# Designing a minibinder for a DUF1801 domain

The target is a DUF1801 domain-containing protein from Bacteroidota, and the sequence used may be just one of its domains: MRNDTLFSTVEAYWAAQPSQTLPRLLELRAFILEVAPQAEERINYNIPAYALVPGGKRDQQILIAGYARHVGFYPSPAVISHFAQELAGYEQGKGSVQFSIQDALPRDLILRMVRYRMERLEKEGK

The starting design is a 65-residue minibinder: MLKFKNKEEQAKYLEKALLIFASQAKERIERMKKAGKSSKEIRAVLKKMLKRLKELIKEAEKGLQ

The predicted pose of the binder on its target:
């Protein structure tokens, strides 16, 4: 039903999230902005996207999404691969990991994943 | 495009959006104060947040019309 809703702003996205999911999603957002305060916040692929360089496209973005019982974190395939051992207890895909809304987010792990992504982008730009 | 079946659904959406906005504004002010940001800097951030809230309200109004 809400899968057909198109969002133009992150504010509209937050308002559409399930009440049980929103707190975890905003916490995940806060961790990203803690590491990358310069990140550009916008909608891409109909979910919140954080461009880590000015004007960054999908390959320079971290995305997040809210669902009924979990939040999705999309830091890139390279980040997921690098942290594979520490992510073993989580449901994951090639470029994604899911965190249950019933559990605390692994703050330190998420911060390190965002820092790693930032470091890789800096090296690739040099 | 946001679409609502009726005015009651639209009002519930707007109420939720306002509550989230208030919480995010409070959090932002607290963080900026802890970081030693000036009143001018805090006002600028809040102005941008208000601009996006106004856009959300306009989109919600279109979703009923």
């Amino acid at each position: 039903m809400r899968n057909d809703t198109l969002f133009s702003t992150v504010e509209a996205y937050w308002a559409a999230q399930p009440s049980q999911t929103l707190p975890r999603l905003l916490e995940l957002r806060a961790f990203i902005l803690e590491v990358a305060p310069q990140a550009e916040e916008r909608i891409n692929y109909n979910i919140p996207a954080y461009a880590l360089v000015p004007g960054g496209k999908r390959d320079q973005q971290i995305l997040i999404a809210g669902y009924a019982r979990h939040v999705g974190f999309y830091p890139s395939p390279a980040v997921i691969s690098h942290f594979a051992q520490e992510l073993a207890g989580y449901e994951q895909g090639k470029g994604s990991v899911q965190f249950s809304i019933q559990d605390a987010l692994p703050r330190d792990l998420i911060l390190r994943m965002v820092r790693y992504r930032m470091e890789r982008l800096e090296k690739e730009g040099k | 495009m946001l679409k609502f079946k009726n005015k009651e659904e639209q009002a519930k959406y707007l109420e939720k959006a306002l509550l989230i906005f208030a919480s995010q504004a409070k959090e932002r002010i607290e963080r900026m104060k802890k970081a030693g940001k000036s009143s001018k800097e805090i006002r600028a951030v809040l102005k941008k947040m208000l601009k996006r809230l106004k856009e959300l309200i306009k989109e919600a109004e279109k979703g009923l019309q």

## The binding site

The site includes a short target helix bearing Glu11, Ala12, Trp14, Ala15 and Ala16, a neighboring helix bearing Leu22, Leu26, Arg29 and Leu33, and the stretch from Pro37 to Glu41.

The binder presents two helices. On the first, Tyr13 and Lys16 lie against target Ala15, while Ile20 and Gln24 meet target Trp14. On the second, Arg52 forms a salt bridge with target Glu11, Glu55 rests on target Thr9, and Leu56 covers target Glu11 and Ala12.

All structures and outcomes here are computational predictions of the interface, and none is a laboratory measurement. Each design is made from the current lead, the best design so far, and is compared with it.

## The paired helices

The first design changes binder tyrosine 13 to phenylalanine, an edit predicted to be strongly beneficial. Tyr13 rests on target Ala15 alone, whereas Phe13 spreads across Ala12, Ala15 and Ala16. Alanine side chains offer a hydroxyl no hydrogen-bonding partner, so a purely nonpolar ring probably suits this patch better. Elsewhere, binder Gln24 gains a hydrogen bond to target Arg29, and binder Arg52 gains one to the backbone of target Glu41. This design becomes the current lead.

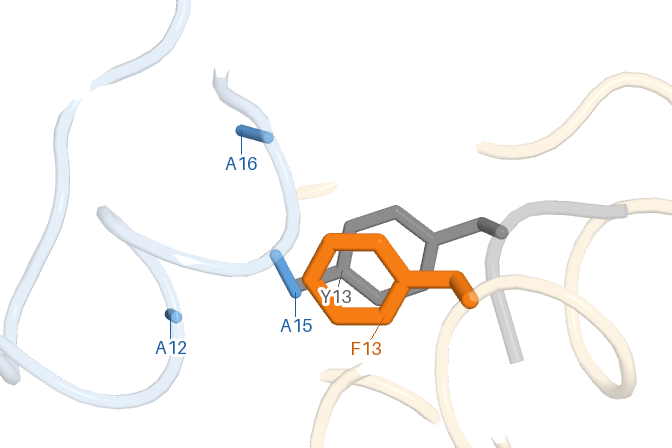
Binder tyrosine 13 to phenylalanine beside target Ala12, Ala15 and Ala16, with the old side chain in gray, the new one in orange and target residues in blue. These views use one predicted model apiece and draw its polar contacts as dashes; the text follows the consensus of the predictions, so the two can differ.

The next design combines glutamine 24 to tryptophan, methionine 49 to lysine and arginine 52 to histidine. Together they are expected to hurt badly, and the binder can no longer be placed reliably. In the current lead, binder Gln24 bonds to target Arg29, binder Met49 only grazes target Glu11, and binder Arg52 forms salt bridges with target Glu11 and Glu41. Histidine is short and mostly uncharged, making it a doubtful substitute there, but no single edit can be blamed. All three are dropped.

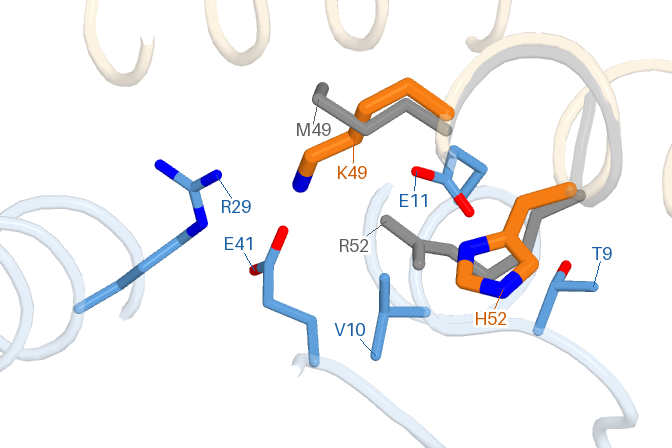
Binder arginine 52 to histidine and methionine 49 to lysine, overlaid on the earlier pose near target Thr9, Glu11 and Glu41.

Changing lysine 16 to glutamine, glutamine 24 to glutamate and methionine 32 to leucine is predicted to be highly deleterious, with no dependable binding geometry. Before the edits, binder Lys16 bonds to the backbone of target Ala15 and Gln17, binder Gln24 meets target Arg29, and binder Met32 lies on target Pro37. Glutamate might seem a natural partner for Arg29, yet any such attraction fails to rescue this combination. The current lead stays.

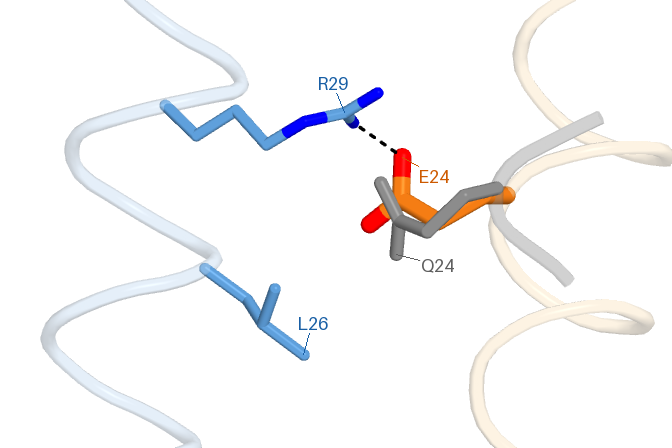
Binder glutamine 24 to glutamate near target Leu26 and Arg29.

On the second helix, leucine 56 to glutamine is expected to hurt severely. Binder Leu56 packs against target Glu11 and Ala12, and with glutamine in its place the complex becomes uncertain. The two side chains are similar in size, so polarity is the likely problem: an amide is costly to bury without hydrogen-bonding partners. Leucine is retained.

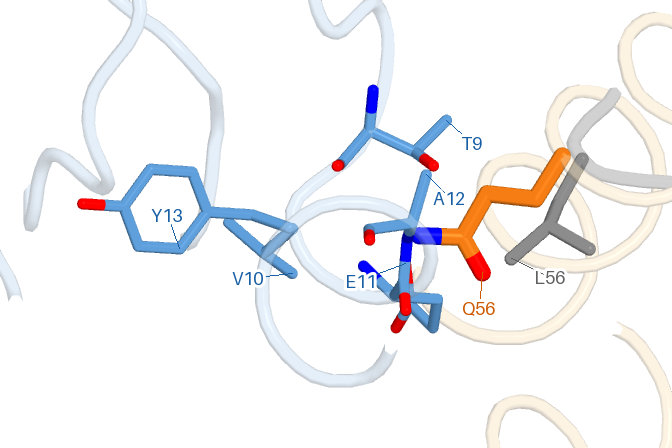
Binder leucine 56 to glutamine, overlaid on the earlier pose near target Glu11 and Ala12.

Back on the first helix, alanine 17 to leucine is predicted to be strongly deleterious. Binder Ala17 scarcely reaches target Glu11 and Ala15. Leucine presses against both, but the whole binder shifts. Its Gln24 loses packing on target Arg29 and its Arg28 leaves target Leu33, while its Lys3 gains a backbone hydrogen bond with target Arg2 that brings like charges together. The small alanine apparently lets the helix sit close, so a light contact need not mean there is space to fill. The edit is rejected.

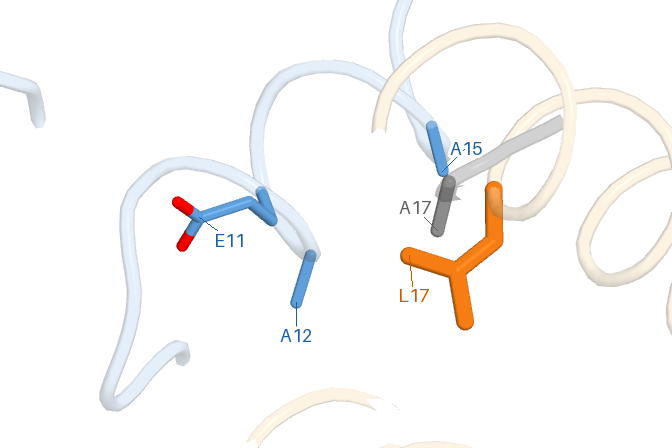
Binder alanine 17 to leucine beside target Glu11, Ala12 and Ala15.

## The face of the first helix

Another design carries lysine 16 to arginine, phenylalanine 21 to tyrosine and alanine 35 to lysine. The set is expected to hurt considerably. Binder Arg16 preserves the lysine's backbone hydrogen bonds. However, binder Tyr21 only brushes target Glu11, against which phenylalanine packs, and binder Lys35 trades alanine's contact with target Pro37 for a glancing one with Glu34. Binder Gln24 also switches its hydrogen bond from target Arg29 to Trp14, and binder Arg31 loses target Leu33. The lost packing is a plausible cause, though this design cannot separate the edits. None is kept.

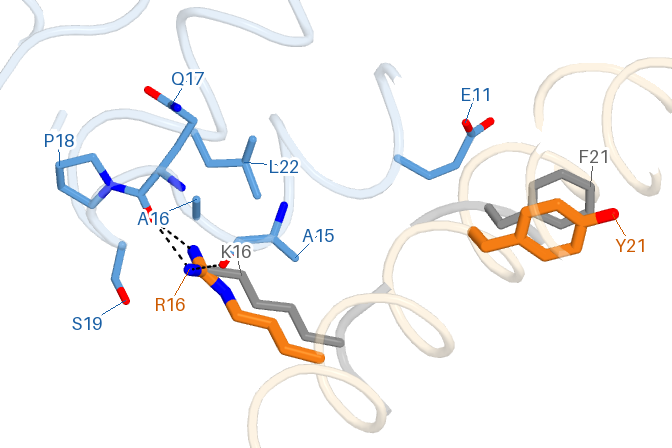
Binder lysine 16 to arginine and phenylalanine 21 to tyrosine near target Glu11, Ala15 and Gln17.

Arginine 28 to valine is predicted to be neutral. Binder Arg28 packs on target Leu33 and bonds to the backbone of target Pro37 and Ala39, but it also sits near the like charge of target Arg29. Valine gives all of this up and merely skims Arg29. Binder Ile20 gains packing on target Ala15, while several contacts around the edit lapse and binder Arg31 approaches target Arg29. Relief of one repulsion may offset the losses, although the contacts do not settle the matter. The current lead keeps arginine.

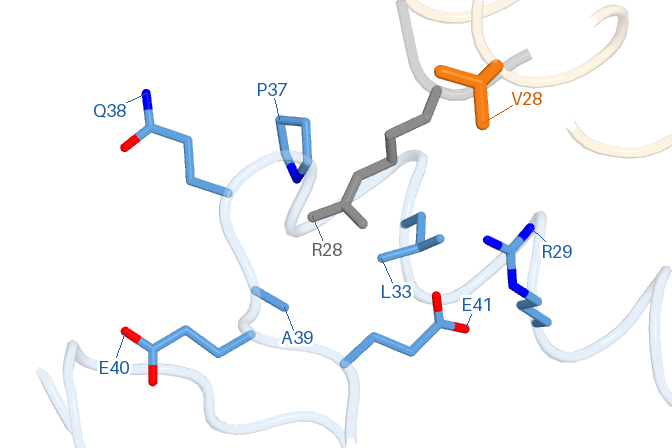
Binder arginine 28 to valine near target Arg29, Leu33, Pro37 and Ala39.

Phenylalanine 13 to glutamine is expected to hurt greatly and leaves no trustworthy pose. The edit removes the binder ring that covers target Ala12, Ala15 and Ala16. Since phenylalanine outperforms both tyrosine and glutamine, this patch seems to want a broad nonpolar surface without a polar tip. Phe13 remains.

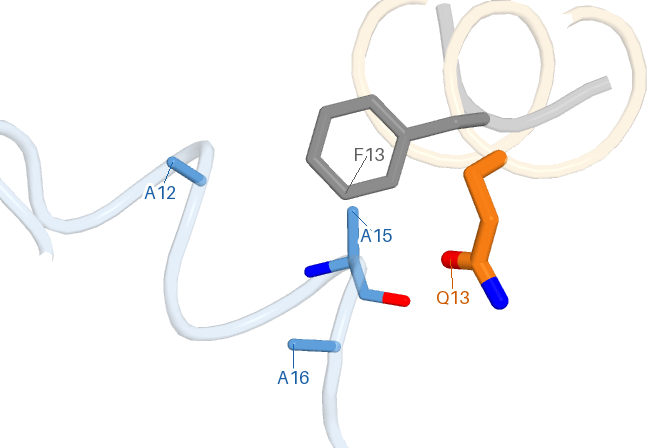
Binder phenylalanine 13 to glutamine beside target Ala12, Ala15 and Ala16.

## The second helix and the edges of the interface

Glutamate 41 to glycine, glutamate 55 to isoleucine and leucine 56 to lysine are together predicted to be very deleterious, and the binder's placement becomes unclear. In the current lead, binder Glu41 and Glu55 make only marginal contact with target Gln38 and Thr9, respectively. Losing binder Leu56 is a reasonable suspect, given the result with glutamine, and the nearby negative charge of target Glu11 does not redeem the lysine in this combination. Glycine can also destabilize a helix, so the cause stays open. The design is set aside.

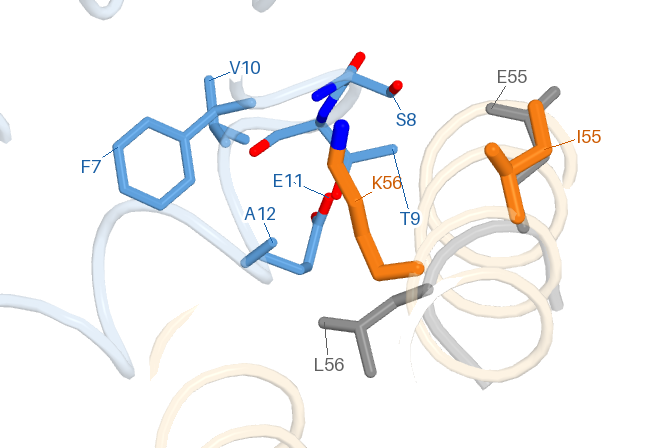
Binder leucine 56 to lysine and glutamate 55 to isoleucine, overlaid on the earlier pose near target Thr9, Glu11 and Ala12.

At the binder's amino terminus, methionine 1 to glutamate is expected to hurt. Both residues make the same backbone-to-backbone hydrogen bond with target Leu6, so the contacts do not account for the difference. Methionine stays.

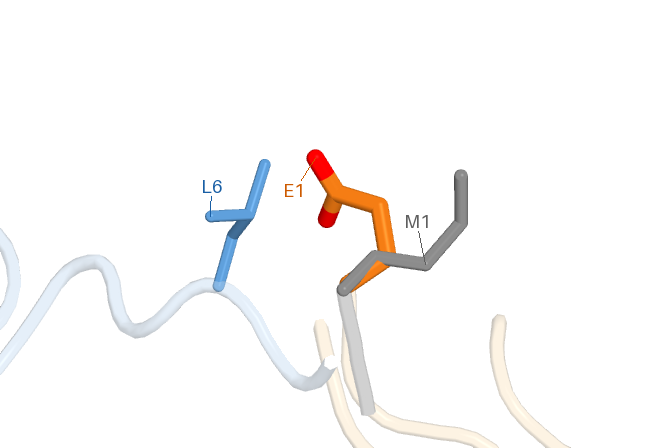
Binder methionine 1 to glutamate beside target Leu6.

Methionine 32 to leucine, now made alone, is predicted to be beneficial. Binder Met32 packs on target Pro37, and leucine extends that contact to Gln38. Its branched, less flexible side chain may fit this loop more snugly. The result suggests that the earlier three-edit design containing Leu32 suffers from its edits at 16 or 24, or from the combination. The leucine design becomes the current lead.

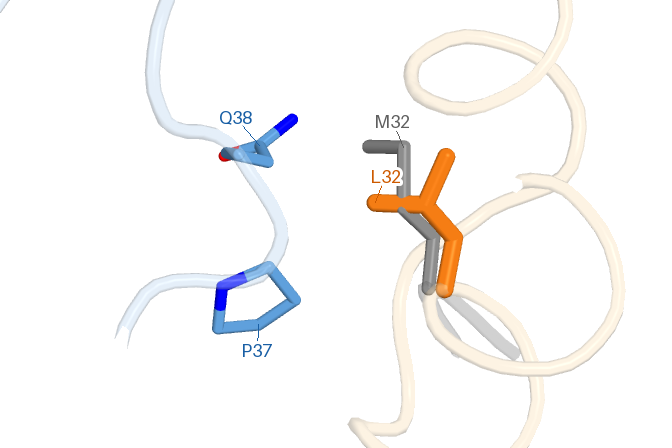
Binder methionine 32 to leucine beside target Pro37 and Gln38.

Methionine 1 to glycine is predicted to be neutral. The backbone hydrogen bond with target Leu6 persists, as it needs no side chain. Methionine's bulk therefore seems dispensable, and the earlier penalty may reflect something particular to glutamate, such as its charge. The current lead is unchanged.

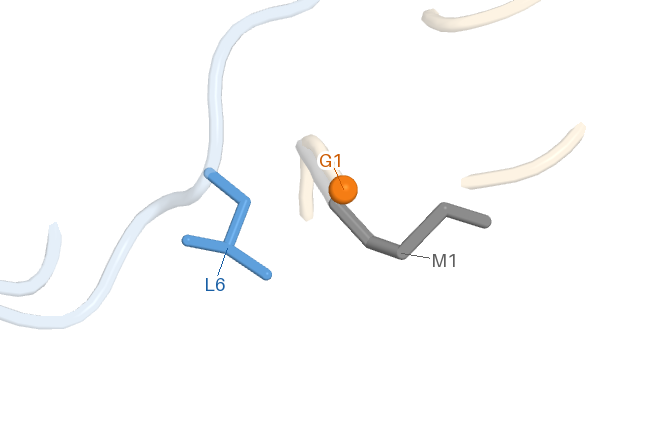
Binder methionine 1 to glycine beside target Leu6.

## The surface around target Trp14 and Arg29

On its own, lysine 16 to arginine is expected neither to help nor to hurt. Either binder residue packs on target Ala15 and donates hydrogen bonds to the backbone of Ala15 and Gln17. Binder Phe21 gains packing on target Glu11 without an overall advantage. Exposed carbonyls at the end of a helix generally welcome a positive side chain, and both seem to serve. This points toward the edits at 21 or 35 as the trouble in the earlier Arg16 design. Lysine is kept.

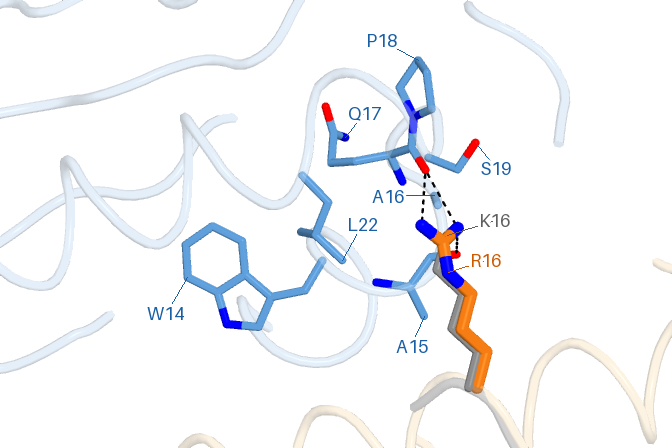
Binder lysine 16 to arginine near target Ala15, Ala16 and Gln17.

Glutamine 24 to arginine is predicted to be severely deleterious, with no well-defined complex. In the current lead, binder Gln24 hydrogen-bonds to target Trp14 and packs against both Trp14 and Arg29. Arginine probably brings too much length, along with a positive charge next to that of Arg29. The edit is discarded.

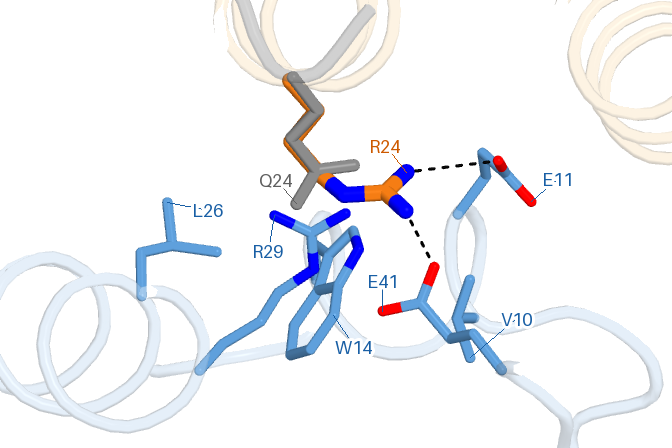
Binder glutamine 24 to arginine near target Trp14, Leu26 and Arg29.

The following design changes asparagine 6 to threonine, glutamine 24 to leucine and lysine 37 to tyrosine, and the combination is expected to help. Binder Leu24 gives up the hydrogen bond but adds target Leu26 to its packing against Trp14 and Arg29. Binder Tyr37, in the loop between the helices, covers target Pro37 as well as the Gln38 that lysine touches. Binder position 6 has no lasting target contact with either residue, and binder Phe21 gains packing on target Glu11. Better nonpolar coverage is a plausible explanation, but the credit cannot be divided. All three edits enter the current lead.

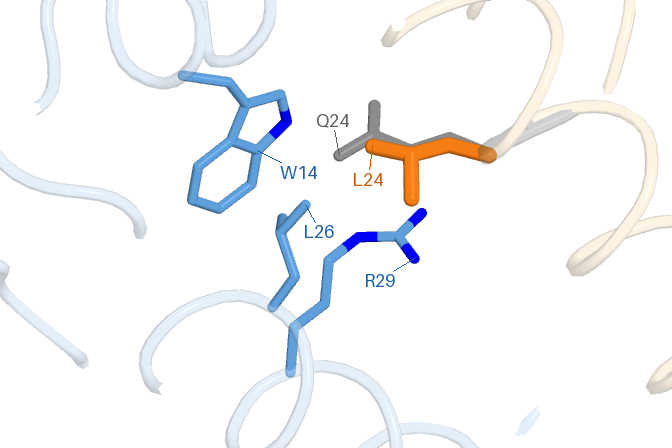
Binder glutamine 24 to leucine beside target Trp14, Leu26 and Arg29.

Arginine 28 to lysine is predicted to be deleterious. In this lead, binder Arg28 also forms a salt bridge with target Glu41. Lysine retains the bonds to the backbone of target Pro37 and Ala39 but loses that bridge and the packing on target Leu33. Binder Arg31 also loses target Glu34, and binder Tyr37 loses target Pro37. Charge alone appears insufficient, perhaps because arginine's broad guanidinium group reaches more partners at once. Arginine stays.

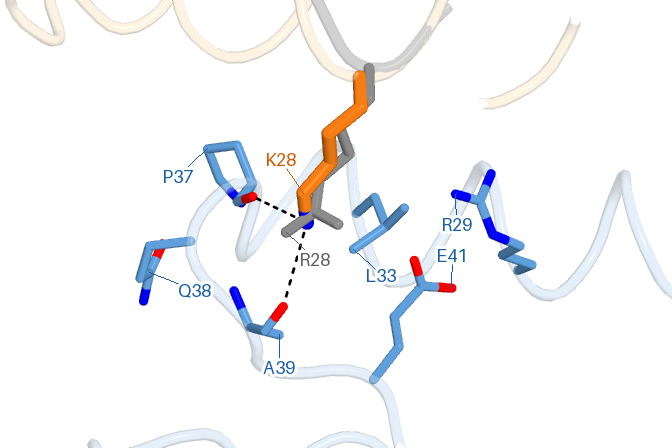
Binder arginine 28 to lysine near target Leu33, Pro37, Ala39 and Glu41.

Reversing the charge, with arginine 28 to glutamate, is also expected to hurt. Binder Glu28 makes only faint contact with target Arg29, Leu33 and Pro37, forming no salt bridge, and it cannot donate hydrogen bonds to the backbone carbonyls. Binder Arg31 and Ala35 lose their packing on target Glu34 and Pro37, respectively. Valine's neutral result comes from an earlier lead that lacks the bridge to target Glu41, so arginine may matter more in the present setting. It is again retained.

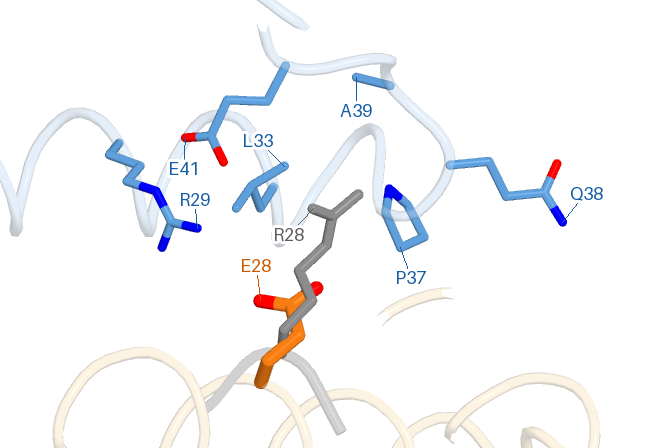
Binder arginine 28 to glutamate near target Arg29, Leu33, Pro37 and Glu41.

## The amino-terminal segment

Leucine 2 to valine is predicted to be neutral. Binder Leu2 packs on target Ala12, whereas valine packs on target Phe7, and binder Glu59 gains a hydrogen bond to target Ser8. One peripheral nonpolar contact seems to substitute for another, and the edit is not carried forward.

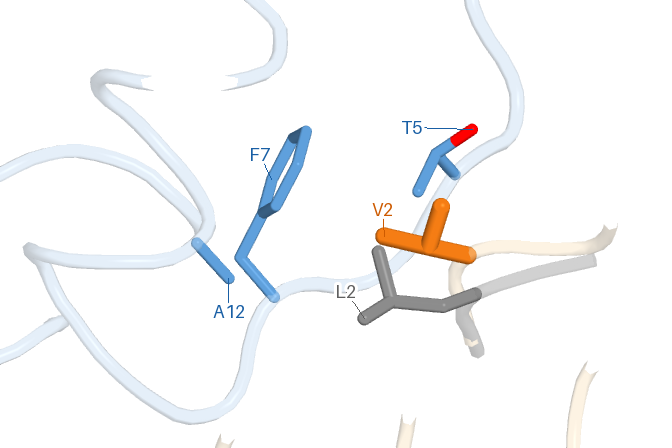
Binder leucine 2 to valine near target Thr5, Phe7 and Ala12.

## The assembled interface

The best design overall carries asparagine 6 to threonine, tyrosine 13 to phenylalanine, glutamine 24 to leucine, methionine 32 to leucine and lysine 37 to tyrosine. Its interface is confidently predicted, and the edits together are expected to help greatly relative to the start.

Its sequence is: MLKFKTKEEQAKFLEKALLIFASLAKERIERLKKAGYSSKEIRAVLKKMLKRLKELIKEAEKGLQ

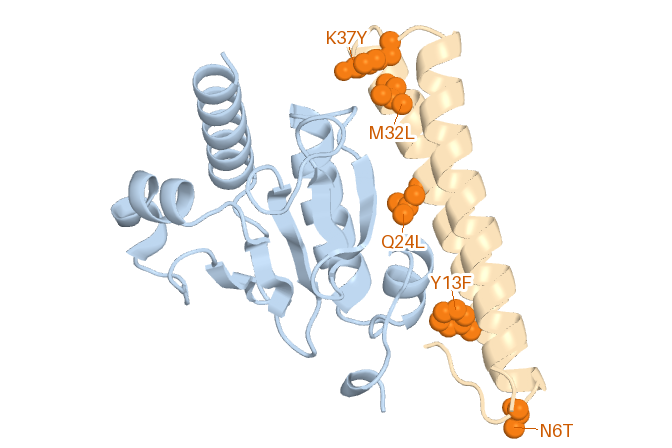
The whole final complex, with the target in pale blue, the binder in pale orange and side chains that differ from the start as orange spheres.

## What the target wants from a binder

The predictions favor well-fitted nonpolar side chains along the interface. Binder Phe13 covers the target's Ala12, Ala15 and Ala16, binder Leu56 covers target Glu11 and Ala12, and binder Leu32 meets target Pro37 and Gln38. Binder Ile20 and Leu24 lie against target Trp14, and binder Tyr37 joins the contact with target Pro37, although the support for Leu24 and Tyr37 comes from a combined design and Ile20 is never varied.

Around this packing, the predictions favor long, positive hydrogen-bond donors. Lysine or arginine serves at binder position 16, and arginine is preferred to lysine or glutamate at 28. Binder Arg52 bridges target Glu11 and Glu41, though it is never edited alone. Binder Glu27 and Lys48 add modelled salt bridges with target Arg29 and Glu40, respectively.

The predictions argue against polar replacements at binder positions 13 and 56, extra bulk at 17, arginine at 24 and glutamate at 1. Otherwise the amino terminus appears fairly tolerant, accepting glycine at 1 and valine at 2 without predicted gain or loss.